# Mutating a nanobody against the ribonuclease P protein component

The target is the ribonuclease P protein component from Clostridium acetobutylicum.

Target sequence: MKENRIRKNAEFRRVYRKGKSFSNRLLVLYVYKNYILKDINRIGISVSKKVGKSVVRSRVKRLIGESYRLNSSNLKKGHDFVIIARTACNGKRYSDIEDSIKNLFNKAGLVIYDEKNIT

Starting nanobody, numbered sequentially rather than by an antibody scheme: EVQLVESGGGLVQPGGSLRLSCTTSTSLSSLVEMGWYRQAPGKQRELVASIVVDGSKNYADSMKGRFTISRDNARNTVFLEMNNLTTEDTAVYYCNADQLGSRIEVNEYWGQGTQVTVSS

Structure prediction before any mutation:
Amino acid sequence: MKENRIRKNAEFRRVYRKGKSFSNRLLVLYVYKNYILKDINRIGISVSKKVGKSVVRSRVKRLIGESYRLNSSNLKKGHDFVIIARTACNGKRYSDIEDSIKNLFNKAGLVIYDEKNIT
Amino acid sequence: EVQLVESGGGLVQPGGSLRLSCTTSTSLSSLVEMGWYRQAPGKQRELVASIVVDGSKNYADSMKGRFTISRDNARNTVFLEMNNLTTEDTAVYYCNADQLGSRIEVNEYWGQGTQVTVSS
């Protein structure tokens, strides 16, 4: 399944200008509630130049996109997200990025929990 | 373009303190992360401390609680308070900022640097 992407610059800017921010060691997450697109979530992904050269940044961006795609089905709908990769993402594995994404969405209060899935 | 202007560097005796300032040409709320880096002669530039837009602070392990990063949003200024300085802290200290641009990209900015010299 393919994730929905923010495509308009004005919508991207709205997320980081008006949204709430959360961070951990690897990532920064901005969250904006979209009262028009209530049934989906959309994402924008960017990578700090401190992460490395273009090849390294492209790899990190792909890992974030893949992790979001595989872990977004249990998120509350109706939000626009922007995720920024921080310097520490250089050299990290998929599992590190995945743990970071899950942590951020939990920190933002966006995860829909089922008691069977907590462990 | 974001301009970063450092100040507060200088010569200080071992055990002394300095406070570095970095003033930006834009609102701090528009910056994803700001930080202080340093580079001693013959060494690579290294992170000292950073502050993220959500207020989270990060320090290099070698600073061991001697340094404090803070910000004043009203004055568009980030500070580095340095205490118990040693000769090993002698370096050029650089302010750095990451800005989300008008497109989905991160723009990086560096100040010119301010010299900190710790000598007896």

All structures and outcomes here come from computational predictions of the interface, not from measurements.

## 1. Binder positions 56, 58 and 102

Mutating serine 56 to phenylalanine, asparagine 58 to glutamate and serine 102 to proline is predicted to stabilize the complex. In CDR2, Phe56 trades a hydrogen bond with target Ser23 for contact with Asn24 and Arg25, while Glu58 forms salt bridges with the target's Arg25 and Arg86. In CDR3, Pro102 gives up serine's hold on target Arg13.

An acid beside arginines is a plausible gain, though no mutation is tested alone. All three enter the baseline.

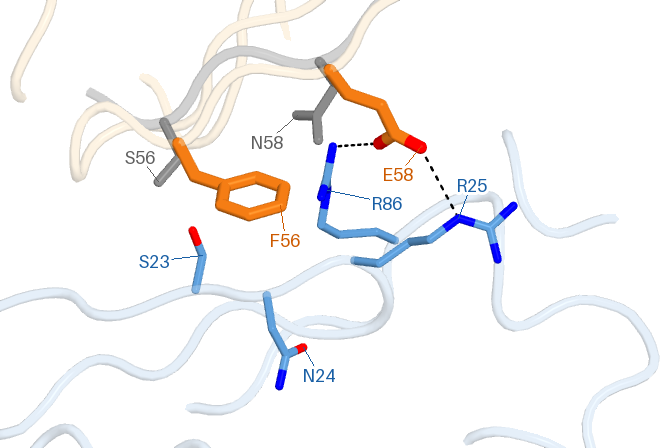
Serine 56 to phenylalanine and asparagine 58 to glutamate (old side chains gray, new orange) beside target Ser23, Asn24, Arg25 and Arg86 (blue). Only one of the repeated predictions is pictured each time, with dashes for its possible hydrogen bonds; only those that persist from model to model count as bonds in the text.

## 2. Binder position 100

Changing leucine 100 to isoleucine leaves computed binding about level. This CDR3 residue still meets target Tyr16 and Ile84 and now reaches Tyr30, but loses its backbone hydrogen bond to Tyr16. The hydrophobic patch seems to accept either shape. The baseline keeps leucine.

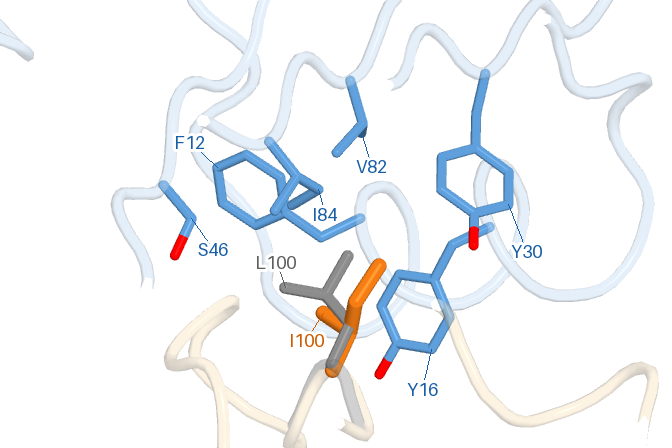
Leucine 100 to isoleucine among target Phe12, Tyr16, Tyr30 and Ile84.

## 3. Binder positions 32, 58 and 98

With valine 32 to asparagine, glutamate 58 to tryptophan and aspartate 98 to tyrosine, the variant ranks far lower and is dropped. Its placement on the target is uncertain, so new contacts cannot be read. The mutations remove a hydrophobic partner for target Val28 and Ile84, along with acids that pair with Arg25, Arg86 and Lys50. Any of these losses could matter.

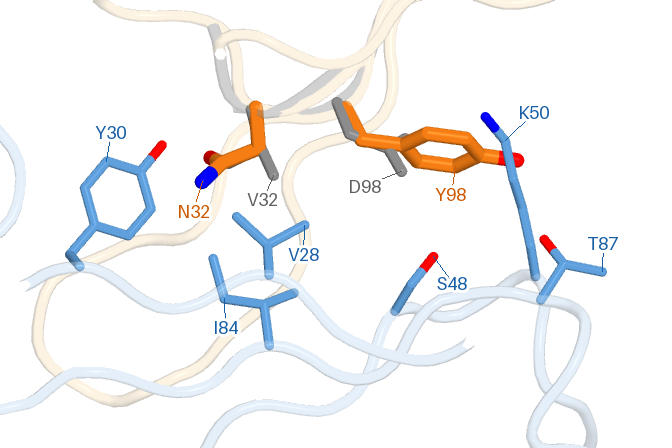
Aspartate 98 to tyrosine and valine 32 to asparagine, laid onto the baseline pose near target Val28, Ser48, Lys50 and Ile84.

## 4. Binder positions 53, 58 and 106

Computed binding goes down sharply with valine 53 to leucine, glutamate 58 to lysine and valine 106 to leucine. Leu53 preserves contact with target Tyr30, and Leu106 adds target Ile84 and a backbone hydrogen bond to Ser46. Lys58, however, replaces salt bridges with a positive charge near target Arg25, making repulsion the likeliest cause. The baseline stands.

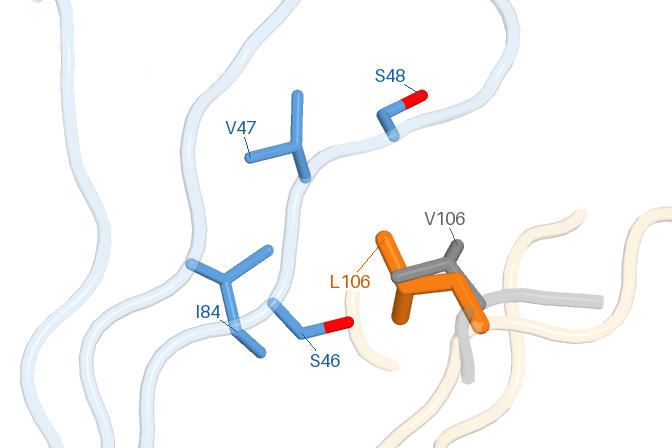
Valine 106 to leucine beside target Ser46, Val47, Ser48 and Ile84.

## 5. Binder positions 98, 99 and 102

Aspartate 98 to leucine, glutamine 99 to leucine and proline 102 to serine together rank about even with the baseline, which is retained. Leu98 still lies against target Lys50 but loses the salt bridge and a hydrogen bond to Ser48. Positions 99 and 102 contribute little contact before or after. The binder's Tyr37 gains a hydrogen bond to target Lys50, perhaps compensating.

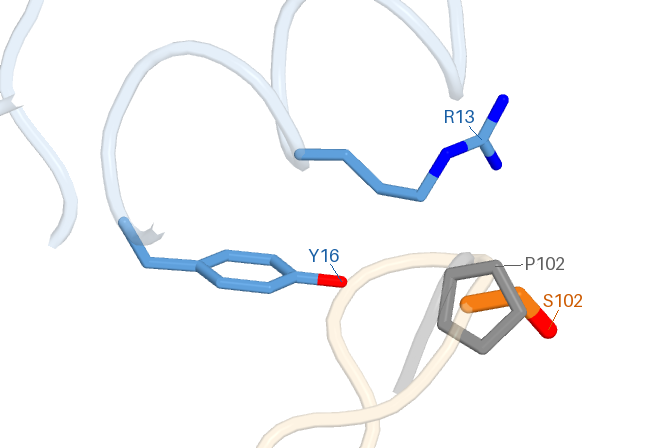
Proline 102 to serine near target Arg13 and Tyr16.

## 6. Binder positions 32, 100 and 106

Combining valine 32 to leucine, leucine 100 to phenylalanine and valine 106 to phenylalanine is predicted to destabilize the complex greatly. Leu32 adds target Tyr30 and Phe106 adds Ile84, while Phe100 shifts from Ile84 toward Phe12 and Ser46. The binder's backbone hydrogen bonds from positions 100 and 101 to target Tyr16 disappear. So much added bulk may crowd the patch, and none of it is kept.

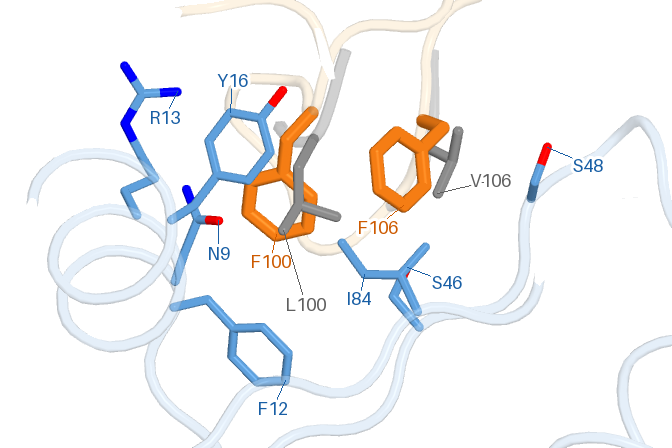
Leucine 100 to phenylalanine and valine 106 to phenylalanine near target Phe12, Tyr16, Ser46, Ser48 and Ile84.

## 7. Binder positions 54, 101 and 104

The variant with aspartate 54 to glutamate, glycine 101 to alanine and isoleucine 104 to valine ranks much lower. Glu54 retains hydrogen bonds to target Ser23 but fits against it less closely, and Ala101 still bonds to target Tyr16. Val104 leaves target Phe12 for Gly44, Ile45 and Lys61, losing its backbone bond to Ser46. A shifted CDR3 may be responsible. The baseline is unchanged.

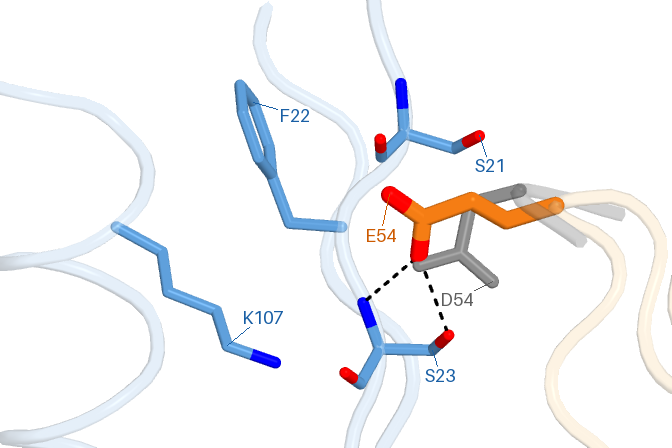
Aspartate 54 to glutamate beside target Ser21, Phe22 and Ser23.

## 8. Binder position 32

Computed binding goes up with valine 32 to isoleucine. The CDR1 side chain keeps target Val28 and Ile84 and extends to Tyr16. Around it, the binder's Ser30 gains a backbone hydrogen bond to target Tyr16, and its Leu100 and Gly101 gain backbone bonds to Arg13, although Leu100 leaves Ile84 and Gly101 releases Tyr16.

The extra carbon probably fills hydrophobic space while preserving valine's branching. Ile32 joins the baseline.

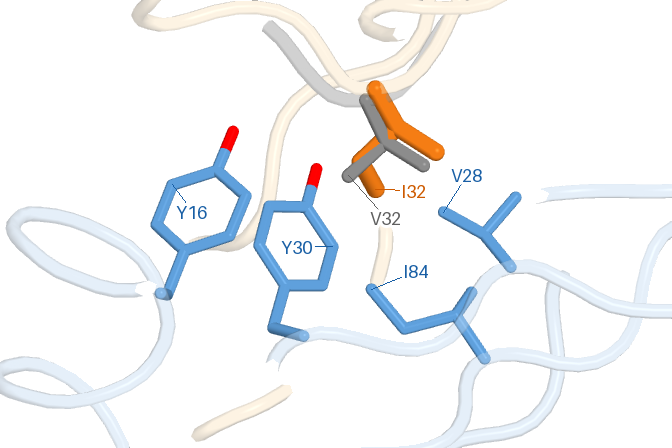
Valine 32 to isoleucine among target Tyr16, Val28, Tyr30 and Ile84.

## 9. Binder position 54

Replacing the acid, aspartate 54 to glutamine, is predicted to destabilize the complex severely. Asp54 in CDR2 rests along target Ser21, Phe22 and Ser23, hydrogen bonding to both the backbone and side chain of Ser23. Gln54 retains only the Ser21 contact. Being polar is apparently not enough when the side chain is longer and uncharged. Aspartate stays.

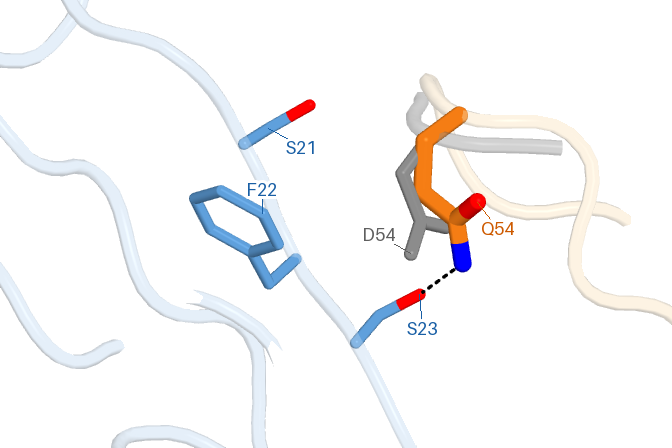
Aspartate 54 to glutamine beside target Ser21, Phe22 and Ser23.

## 10. Binder positions 32, 56 and 103

Isoleucine 32 to arginine, phenylalanine 56 to tryptophan and arginine 103 to tyrosine send computed binding steeply down. Arg32 loses target Tyr16 and Val28, bringing a charge against Tyr30 and Ile84. Trp56 exchanges target Arg25 for Ser23 and Arg86, while Tyr103 moves closer to target Asn9. Charge in the hydrophobic patch is a reasonable suspect. The variant is discarded.

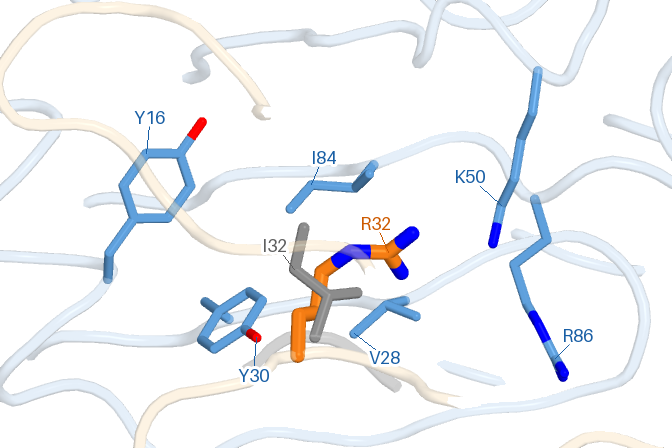
Isoleucine 32 to arginine near target Tyr16, Val28, Tyr30 and Ile84.

## 11. Binder positions 32, 53 and 104

Isoleucine 32 to valine, valine 53 to methionine and isoleucine 104 to asparagine rank below the baseline and are not adopted. Val32 undoes an earlier gain and misses target Val28, and Met53 lets go of target Tyr30. Asn104 hydrogen bonds to target Asn9 and keeps Phe12 and Ser46, but loses Arg13. The new polar contact probably cannot repay the reduced hydrophobic contact.

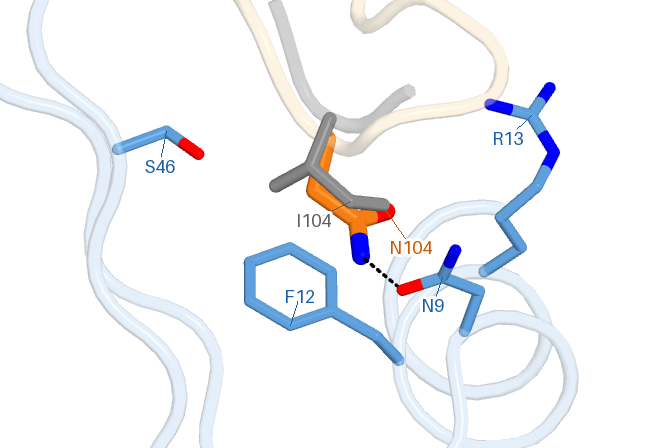
Isoleucine 104 to asparagine among target Asn9, Phe12, Arg13 and Ser46.

## 12. Binder position 102

Mutating proline 102 to aspartate lowers computed binding. Where proline only grazes the target, Asp102 forms a salt bridge with its Arg13. Yet the binder's Ser30 and Ile32 both lose target Tyr16, suggesting that the new pairing costs more in neighboring fit than it returns. Proline remains.

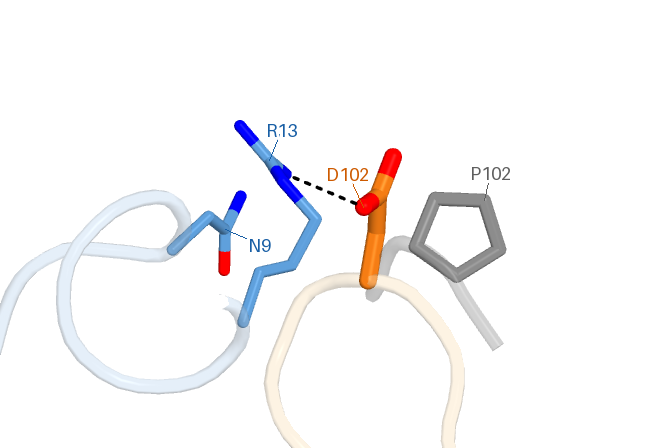
Proline 102 to aspartate near target Asn9 and Arg13.

## 13. Binder position 56

Phenylalanine 56 to leucine makes little difference to the ranking. Leu56 keeps target Asn24 and touches Ser23 instead of Arg25. An aromatic ring therefore seems unnecessary here, since a medium-sized hydrophobic group serves about as well. The baseline retains phenylalanine.

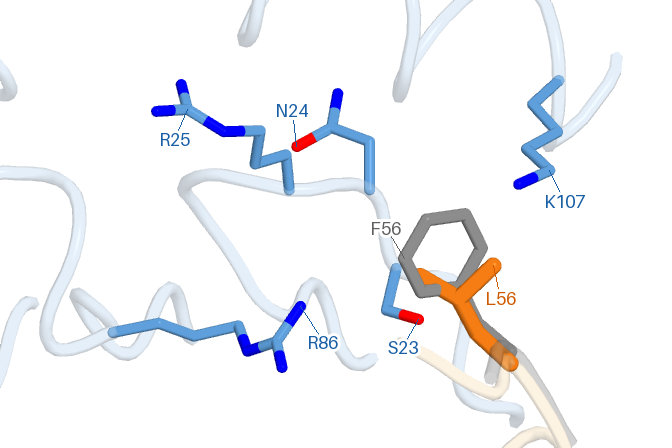
Phenylalanine 56 to leucine beside target Ser23, Asn24 and Arg25.

## 14. Binder position 106

With valine 106 to isoleucine, predicted stability is essentially unchanged. The CDR3 side chain expands its reach from target Ser48 to Ser46, Val47 and Ile84 as well. The contacts do not explain why this brings no gain, and valine stays.

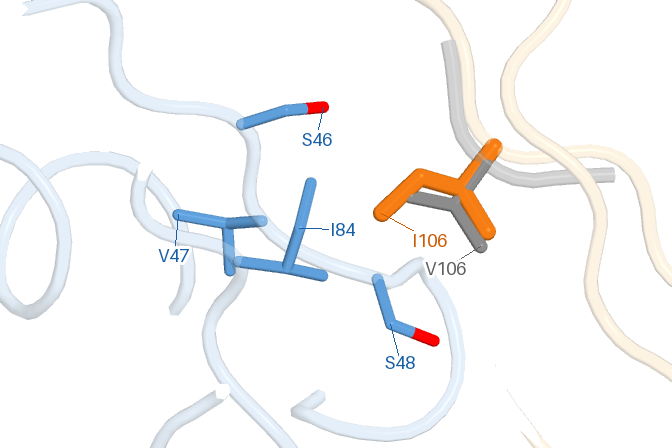
Valine 106 to isoleucine beside target Ser46, Val47, Ser48 and Ile84.

## 15. Binder positions 50, 96 and 101

Serine 50 to aspartate, asparagine 96 to aspartate and glycine 101 to leucine rank far below the baseline. The new acids turn hydrogen bonds with target Arg86 and Lys50 into salt bridges. Leu101, however, loses glycine's backbone bond to target Arg13, and the binder's Ser30 and Ile32 lose target Tyr16. The loop may need glycine's flexibility, though the acids could also carry a cost. None is retained.

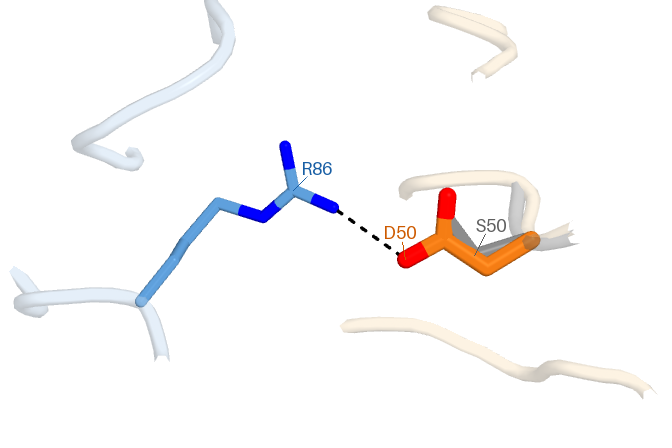
Serine 50 to aspartate beside target Arg86.

## 16. Binder position 54

Computed binding falls markedly with aspartate 54 to leucine. The nonpolar side chain cannot hydrogen bond to target Ser23 and touches only Ser21. The binder's Ile32 and Val52 also lose target Val28, and its Val53 loses Tyr30. Aspartate, which stays, appears to help seat the neighboring hydrophobic residues.

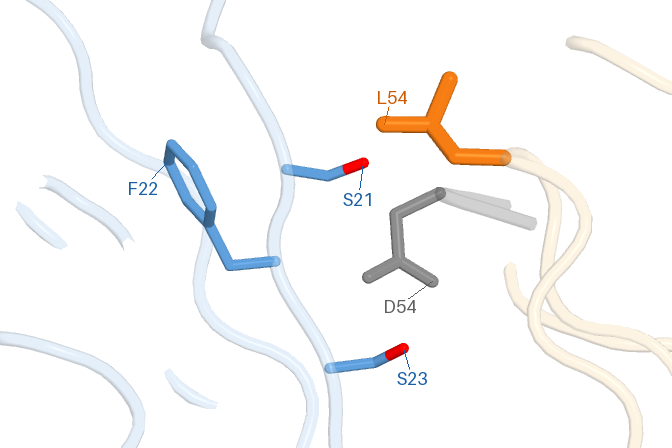
Aspartate 54 to leucine beside target Ser21, Phe22 and Ser23.

## 17. Binder positions 31, 56 and 108

Together, leucine 31 to tyrosine, phenylalanine 56 to lysine and glutamate 108 to lysine are predicted to destabilize the complex substantially. Position 31 remains marginal to the interface. Lys56 loses target Asn24 and Arg25, and Lys108 sits against target Lys50 without the former salt bridge. Added positive charge probably suits these basic surroundings poorly. The baseline holds.

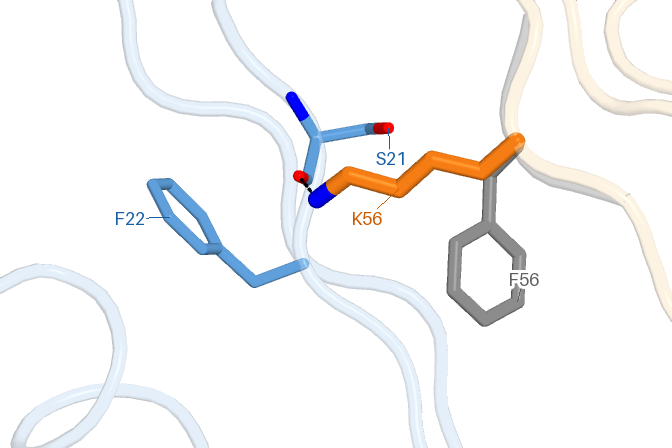
Phenylalanine 56 to lysine, with the old binder laid onto the new pose, near target Ser21 and Phe22.

## 18. Binder positions 52, 99 and 106

The variant carrying valine 52 to alanine, glutamine 99 to leucine and valine 106 to threonine ranks lower and is set aside. Ala52 largely gives up target Ser23 and Val28, while position 99 still only brushes target Tyr16. Thr106 adds a hydrogen bond to the backbone of target Lys49. That gain is probably outweighed by the looser fit and by lost salt bridges from binder Glu58 to target Arg86 and binder Glu108 to target Lys50.

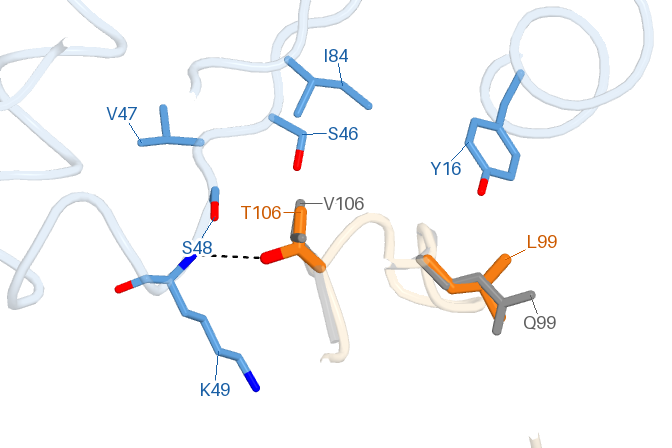
Valine 106 to threonine and glutamine 99 to leucine near target Tyr16, Ser48 and Lys49.

## 19. Binder positions 30, 52 and 101

Serine 30 to tyrosine, valine 52 to leucine and glycine 101 to isoleucine bring a large drop in computed binding. The binder's new Tyr30 hydrogen bonds to target Arg17 in place of Tyr16. Leu52 exchanges target Val28 for Arg86, and Ile101 loses the backbone bond to target Arg13. The larger side chains may pull the loops from their seats, though their effects cannot be separated. The baseline is kept.

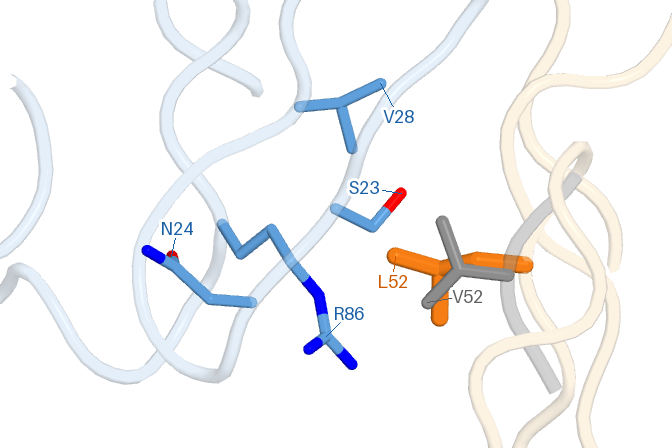
Valine 52 to leucine among target Ser23, Asn24, Val28 and Arg86.

## The resulting design

The best design is variant 8, which combines valine 32 to isoleucine, serine 56 to phenylalanine, asparagine 58 to glutamate and serine 102 to proline. It ranks far higher than the start, and its interface is predicted with confidence.

Final sequence: EVQLVESGGGLVQPGGSLRLSCTTSTSLSSLIEMGWYRQAPGKQRELVASIVVDGFKEYADSMKGRFTISRDNARNTVFLEMNNLTTEDTAVYYCNADQLGPRIEVNEYWGQGTQVTVSS

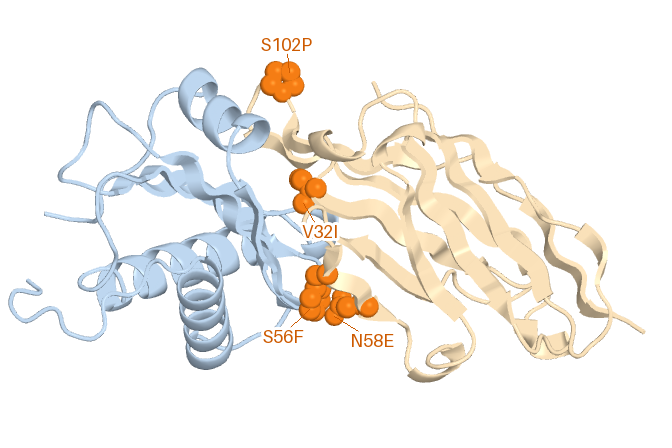
The whole final complex, with the target pale blue, the binder pale orange and side chains that differ from the start as orange spheres.

## What this target wants from a binder

The predictions favor moderately sized hydrophobic side chains over the target's Phe12, Tyr16, Val28, Tyr30 and Ile84. On the binder, that means isoleucine at 32, supported by valines at 52 and 53, leucine or isoleucine at 100, and isoleucine at 104. Binder position 56 accepts phenylalanine or leucine by target Asn24, and 106 accepts valine or isoleucine by target Ser48.

The clearest polar preference is binder Asp54, hydrogen bonded to target Ser23. The favored design also matches basic target residues with acids: binder Glu33 and Glu58 meet Arg86, Glu58 also meets Arg25, and binder Asp98 and Glu108 meet Lys50, although Asp98 appears replaceable.

The predictions argue against glutamine or leucine at binder position 54 and aspartate at 102. On the weaker evidence of combined mutations, they also disfavor positive charge at 32, 56, 58 or 108, crowding the hydrophobic patch, and replacing Gly101. An added contact or salt bridge is not enough by itself, and appears worthwhile only when the surrounding fit survives.